Researcher: The target is a GapS6a family protein from Pseudomonas, possibly a single domain of it: MDFITTGLIASSVYDILKAGLKVTSGELTKRLTRWLKEDVITQALVSEINTLGINDDMSEKAISERLKQSKNISDILDKINSSPAITQSKFNDITQNHSGNGDNIAGNIITINHK

The starting binder is a nanobody: QVQLQESGGGLVQPGGSLRLSCAASGRTSGAYSMSWFRQAPGKEREFVATASLTHDSTFYADSVQGRFTVSRDNAKNTVYLQMNSLKPEDTAVYYCAIRIEENYYYGRQYWGQGTQVTVSS

Predicted structure:
Amino acid sequence: MDFITTGLIASSVYDILKAGLKVTSGELTKRLTRWLKEDVITQALVSEINTLGINDDMSEKAISERLKQSKNISDILDKINSSPAITQSKFNDITQNHSGNGDNIAGNIITINHK
Amino acid sequence: QVQLQESGGGLVQPGGSLRLSCAASGRTSGAYSMSWFRQAPGKEREFVATASLTHDSTFYADSVQGRFTVSRDNAKNTVYLQMNSLKPEDTAVYYCAIRIEENYYYGRQYWGQGTQVTVSS
Repeated sequence: MDFITTGLIASSVYDILKAGLKVTSGELTKRLTRWLKEDVITQALVSEINTLGINDDMSEKAISERLKQSKNISDILDKINSSPAITQSKFNDITQNHSGNGDNIAGNIITINHK
Repeated sequence: QVQLQESGGGLVQPGGSLRLSCAASGRTSGAYSMSWFRQAPGKEREFVATASLTHDSTFYADSVQGRFTVSRDNAKNTVYLQMNSLKPEDTAVYYCAIRIEENYYYGRQYWGQGTQVTVSS
């Protein structure tokens, strides 16, 4: 039931720029395949990111702050995080499950974040 | 921990209206949206509406656009769903959800127990 934040987006954008690549739907999607696909909402996300003046001199944290300040980015992420792929679970938990069902956000972050 | 309590469900005739409420209590620090989902028997849970807590935005599923209105009371951590022009296909258990940023990379969505809405003559 985990949703994606501006921090995870910023991590991927940072990696793309440090590799000397452009921030495209393809590059972002291949790094975030669990949450994103090459569709119109991801294209909208990328288009909005590219309006924010983000460049390869910025730290990952500075990128994240720039993303957080954008209402449009926040709105797009809300739509992504409301999609069936993120909100549905084969073992759907209708009871309250507030953090630890055996899957741990910190464990996923350690695996994904190599910075 | 965060707890969500839905209320306002019931039986209503087609064309009628209902207003759902969802109050969040406990630890809501880091919350950035509250949403409504619904699940009809034999179907997957589907998105209905979201109220952003950070940017005053609202979003709706196409199937309810123009008929449902989501609103919130920031002081009470409460979100409402005004449902007008109800149809039999709106019959479902309606769930409240809150999205809370747990850490830099990930957030978690928490669910209420649901409230039944039945639209039937």

Where does it sit?

Modeller: Its CDR3 lies against the target's N-terminal segment and reaches E60 and S64. CDR2 meets the target helix carrying K71, D75 and K79, while framework residues cover target S82, T87 and Q88. Numbering is sequential along each chain, without an antibody scheme. All structures and binding outcomes here are computed, and none is measured.

Researcher: Taking that design as the baseline, does R108L make the nanobody a less effective binder?

Modeller: Yes, it is predicted to be less effective. R108, in CDR3, forms a salt bridge with target D2. Leucine has no charge to offer and only grazes target F3. The binder shifts and its Y105 loses a hydrogen bond to target E60, so the cost probably extends beyond the ion pair.

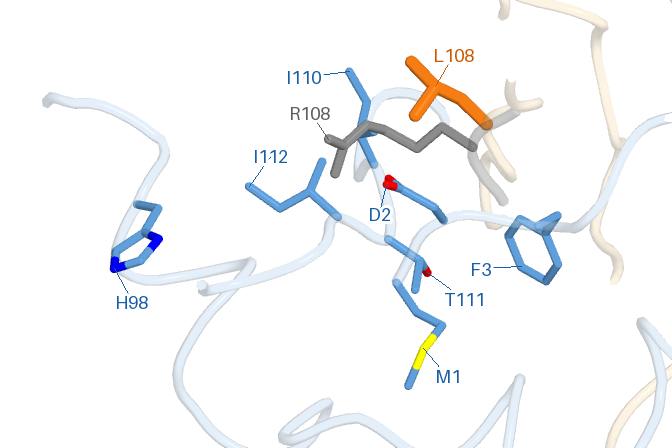
R108L near target D2 and F3, with the old side chain in gray, the new one in orange and target residues in blue. Each close-up shows one of several predicted models, with close polar atoms joined by dashes; the text goes by what most predictions agree on, which may be fewer bonds.

Researcher: Is R108P better, worse or the same as the baseline?

Modeller: Far worse, in the prediction, with no reliable placement on the target. Proline also gives up the bridge to target D2, and its ring restricts the backbone, which may distort CDR3.

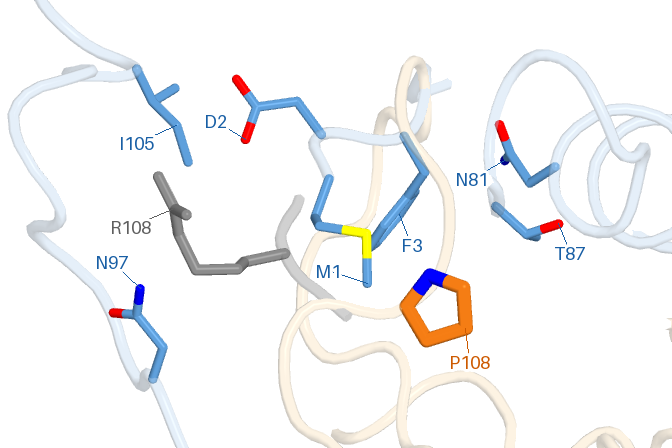
R108P laid onto the earlier pose, near target D2 and F3.

Researcher: True or false: G107P would outperform the baseline.

Modeller: False, it is expected to underperform badly. G107 in CDR3 makes a backbone-to-backbone hydrogen bond with target F3, and the mutant finds no convincing pose. Proline lacks an amide hydrogen and glycine's flexibility, and either loss could upset that close approach.

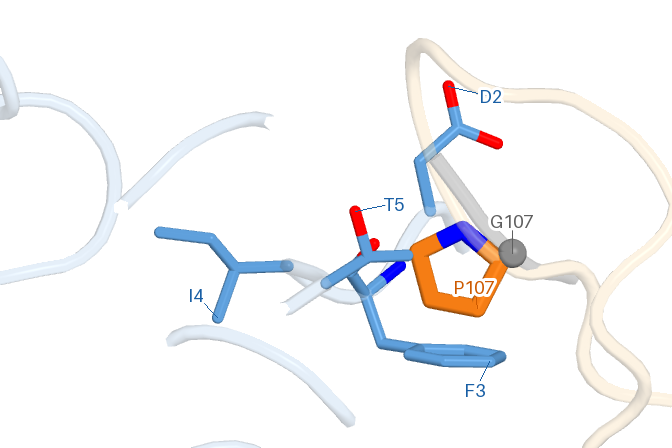
G107P laid onto the earlier pose, beside target F3, I4 and T5.

Researcher: Does binding rise after R99E?

Modeller: No, predicted binding falls sharply. R99 in CDR3 rests against target F3, N81 and S82 and hydrogen-bonds to that serine. With glutamate, no dependable complex emerges. The shorter side chain probably cannot span those residues, and it brings a negative charge near target D78.

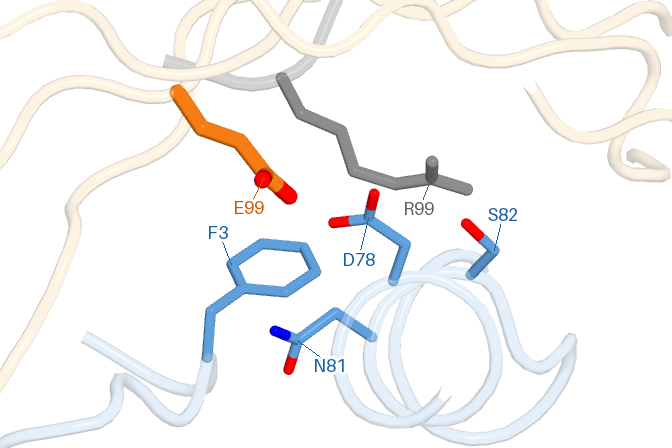
R99E with target F3, D78, N81 and S82.

Researcher: Does G107K do anything to binding?

Modeller: Yes, it greatly weakens modelled binding, leaving the pose uncertain. Unlike proline, lysine keeps the amide hydrogen available for pairing with target F3. Its long, charged side chain may simply be hard to accommodate where the backbones meet.

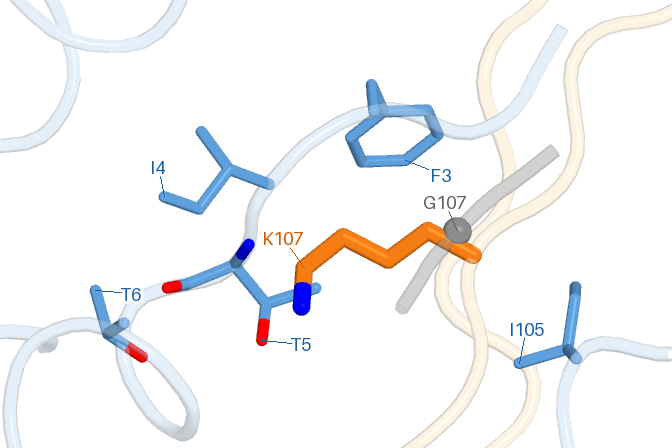
G107K laid onto the earlier pose, near target F3, I4 and T5.

Researcher: Does binding survive Y105V+R108F intact?

Modeller: No, it is predicted to weaken severely, and the binder has no trustworthy placement. Y105 in CDR3 packs against target L8, bonds to target T5 through its backbone and also hydrogen-bonds to target E60. Valine lacks its reach and hydroxyl, while phenylalanine cannot replace R108's bridge to target D2. The damage cannot be apportioned between them.

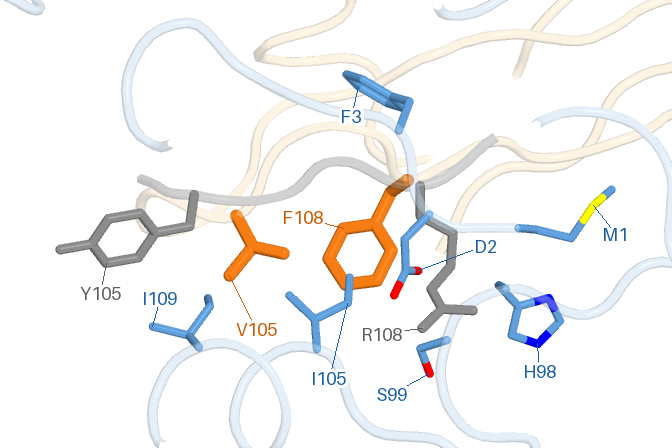
Y105V+R108F laid onto the earlier pose, with target residues including D2 and F3.

Researcher: Does F59R make the binder less effective?

Modeller: No, it is predicted to be more effective, and becomes the baseline. F59, in CDR2, lies against target D75 and K79. Arginine still packs on K79, but adds a salt bridge to target D78 and hydrogen bonds to the D78 backbone and target S82. A long, positive hydrogen-bond donor seems to suit this polar helix better than a phenyl ring.

The binder also shifts: its T50 now engages target D78 and its F37 meets target S82. Binder Y32, H55 and S57 lose hydrogen bonds to target N81, S74 and K71 respectively, apparently an affordable trade.

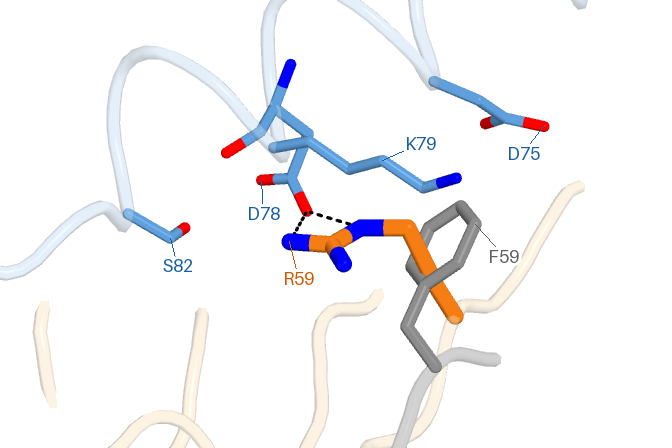
F59R with target D75, D78, K79 and S82.

Researcher: How does Y105Q compare with that baseline?

Modeller: It comes out worse in the prediction. Here Y105 packs on target L8 and bonds through its backbone to target T5. Glutamine exchanges these for hydrogen bonds to target S11 and E60. As the pose moves, binder R99 loses its bond to target S82, Y104 its backbone bond to target T5, and Y106 its packing on target L8. The new polar contacts seem a poor substitute for the aromatic ring.

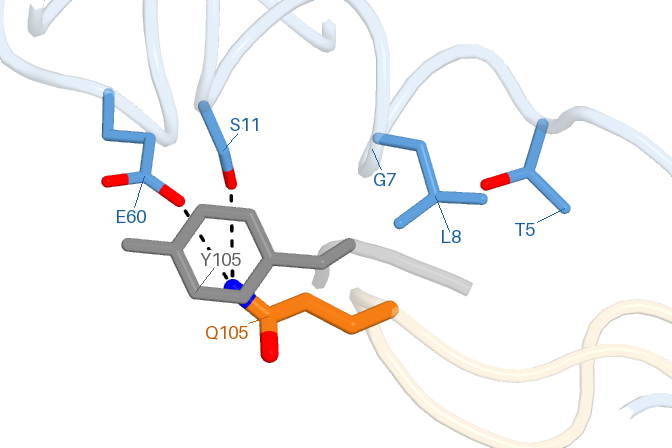
Y105Q with target T5, L8, S11 and E60.

Researcher: True or false: T50M would beat the baseline.

Modeller: False, it is expected to bind less well. T50 in CDR2 both packs against target D78 and hydrogen-bonds to it. Methionine keeps only the packing, which probably leaves the carboxylate partly covered and missing a polar partner.

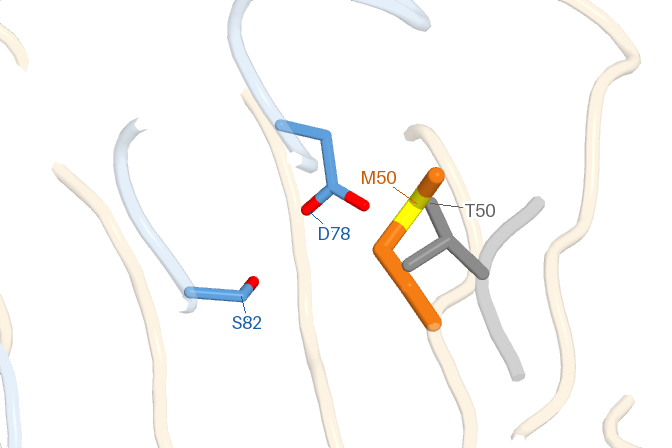
T50M with target D78 and S82.

Researcher: Does binding rise after S57T+G107N?

Modeller: Yes, predicted binding rises, and both substitutions join the baseline. In CDR2, threonine preserves S57's packing on target K71 and hydrogen bond to target D75. In CDR3, asparagine trades glycine's backbone bond with target F3 for packing on F3 and T5. Position 107 can therefore take a side chain, perhaps because asparagine is compact and tolerates glycine-like backbone angles.

Neither substitution appears alone, so neither can take the credit. The pose shifts, and binder R99, Y104 and Y106 shed the same contacts as with Y105Q, so those losses alone do not decide the outcome.

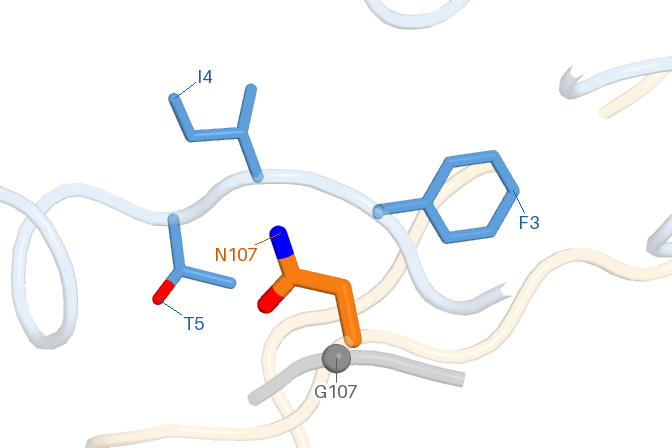
G107N with target F3, I4 and T5.

Researcher: Does T57G+Y105V have any effect on binding?

Modeller: Yes, it drastically weakens computed binding, and no credible pose remains. Glycine removes the side chain with which T57 meets target K71 and D75. Valine removes the tyrosine that now packs on target G7 and L8 and bonds to target E60. Both mutants containing Y105V fare badly, which casts suspicion on it, but each carries another substitution.

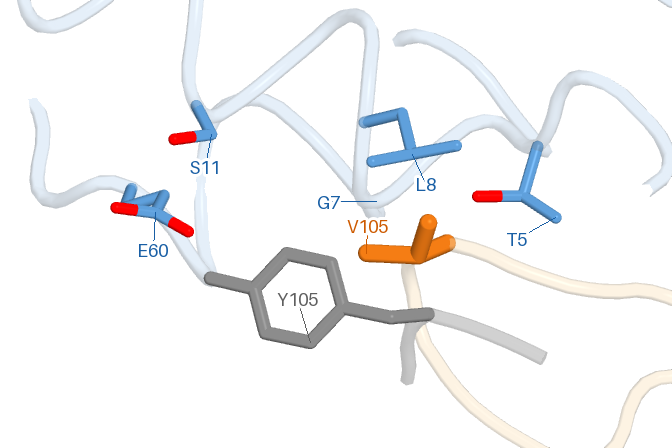
Y105V laid onto the earlier pose, near target G7, L8 and E60.

Researcher: Does binding come through Q109W intact?

Modeller: No, it is expected to weaken greatly. Q109 in CDR3 packs on target F3, whereas the tryptophan mutant cannot be placed with confidence. An aromatic partner for F3 sounds attractive, but the bulky indole may crowd a spot that binder R99 and N107 also occupy.

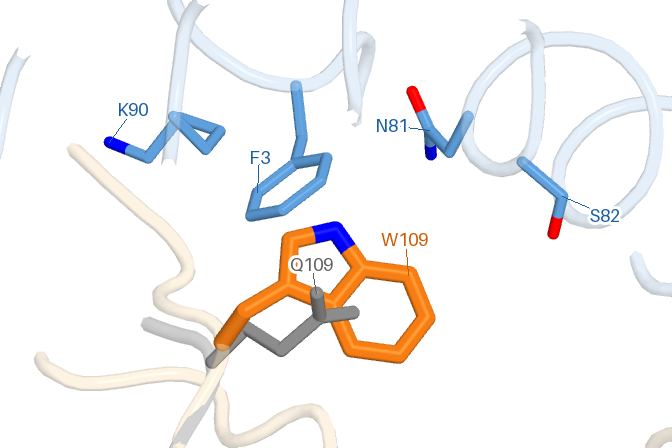
Q109W laid onto the earlier pose, near target F3, N81 and S82.

Researcher: Does Y104M make the binder less effective?

Modeller: No, the prediction makes it more effective, and it is carried into the baseline. Y104 in CDR3 packs on target G7, E60, K61 and S64, and hydrogen-bonds to E60 and its backbone. Methionine retains only the G7 and E60 packing, but its backbone gains hydrogen bonds to target T5 and the G7 backbone. The slimmer, flexible side chain probably lets the loop settle closer to the target's N-terminal segment.

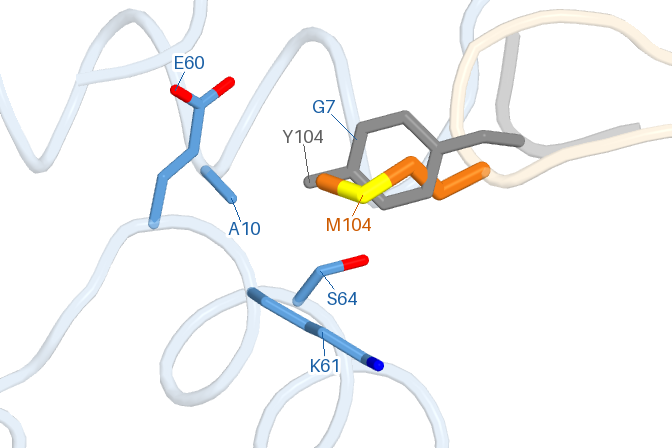
Y104M with target G7, E60, K61 and S64.

Researcher: Is R108Y better, worse or the same?

Modeller: Far worse, as modelled, with no well-defined pose. In this baseline R108 packs on target I105 rather than pairing with target D2, so a lost salt bridge cannot explain every setback here. Arginine's charge or flexibility may matter to the loop, but the contacts do not settle why.

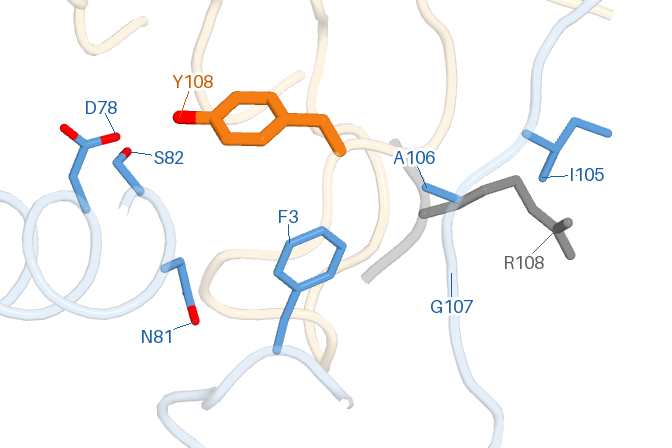
R108Y laid onto the earlier pose, near target F3 and I105.

Researcher: True or false: R99K would outperform the baseline.

Modeller: False, it is predicted to fall far behind. R99 now bridges to target D78, packs on target F3 and N81, and bonds to the N81 backbone. Lysine holds no stable contact. The binder moves, with framework F37 leaving target S82 and R45 leaving target T87 and F91. Since lysine keeps the charge, arginine's reach and flat, multiply bonding guanidinium group are probably what counts.

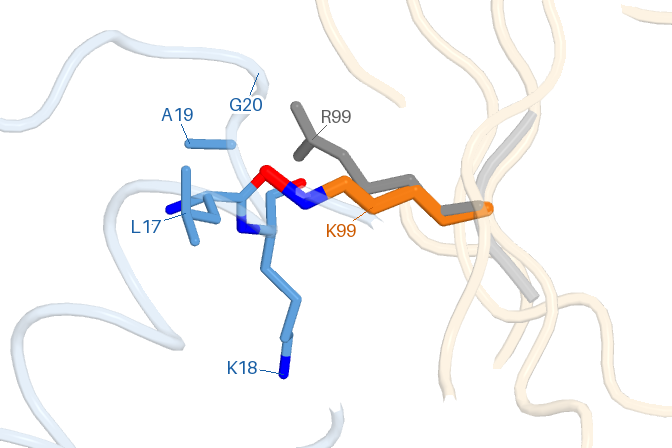
R99K with the old binder laid onto the new pose, near target L17, K18, A19 and G20.

Researcher: Does binding rise after S33V?

Modeller: No, predicted binding stays about flat, and the baseline keeps serine. This CDR1 position only brushes target D78 with either side chain. In the shifted pose, binder H55 gains a hydrogen bond to target S74, while T57 loses its bond to target D75 and R99 lets go of target N81. The rearrangement appears to cost about as much as it gains.

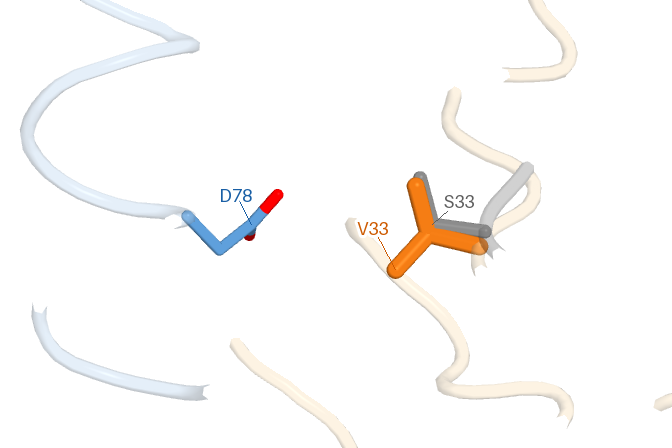
S33V beside target D78.

Researcher: Which design is best overall?

Modeller: The one carrying S57T+F59R+Y104M+G107N, which is predicted to bind far better than the start, with a confidently modelled interface: QVQLQESGGGLVQPGGSLRLSCAASGRTSGAYSMSWFRQAPGKEREFVATASLTHDTTRYADSVQGRFTVSRDNAKNTVYLQMNSLKPEDTAVYYCAIRIEENMYYNRQYWGQGTQVTVSS

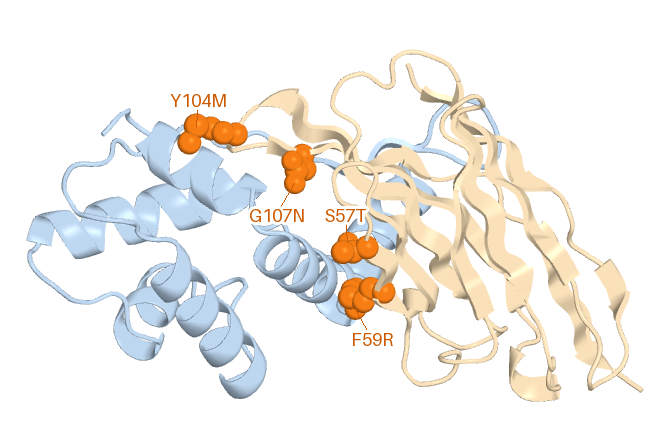
The whole final complex, with the target in pale blue, the binder in pale orange and side chains that differ from the start as orange spheres.

Researcher: What does this target want from a binder?

Modeller: The predictions favor surrounding target D78 with polar partners: arginines at binder positions 59 and 99, and a small hydroxyl side chain at 50. Threonine at 57 fits beside target K71 and D75.

Along the target's N-terminal segment, they favor flexible methionine at binder position 104, tyrosine at 105, and modest polar side chains at 107 and 109 against target F3, although asparagine 107 is supported only together with threonine 57. Arginine remains preferred at 108. Framework F37, R45, F47 and W111 cover the target stretch from S82 to I94, though no mutant probes them.

The predictions argue against replacing R99, even with lysine, or removing the hydroxyl at 50. They also disfavor smaller side chains at 105, proline or lysine at 107, leucine, proline or aromatic rings at 108, and tryptophan at 109.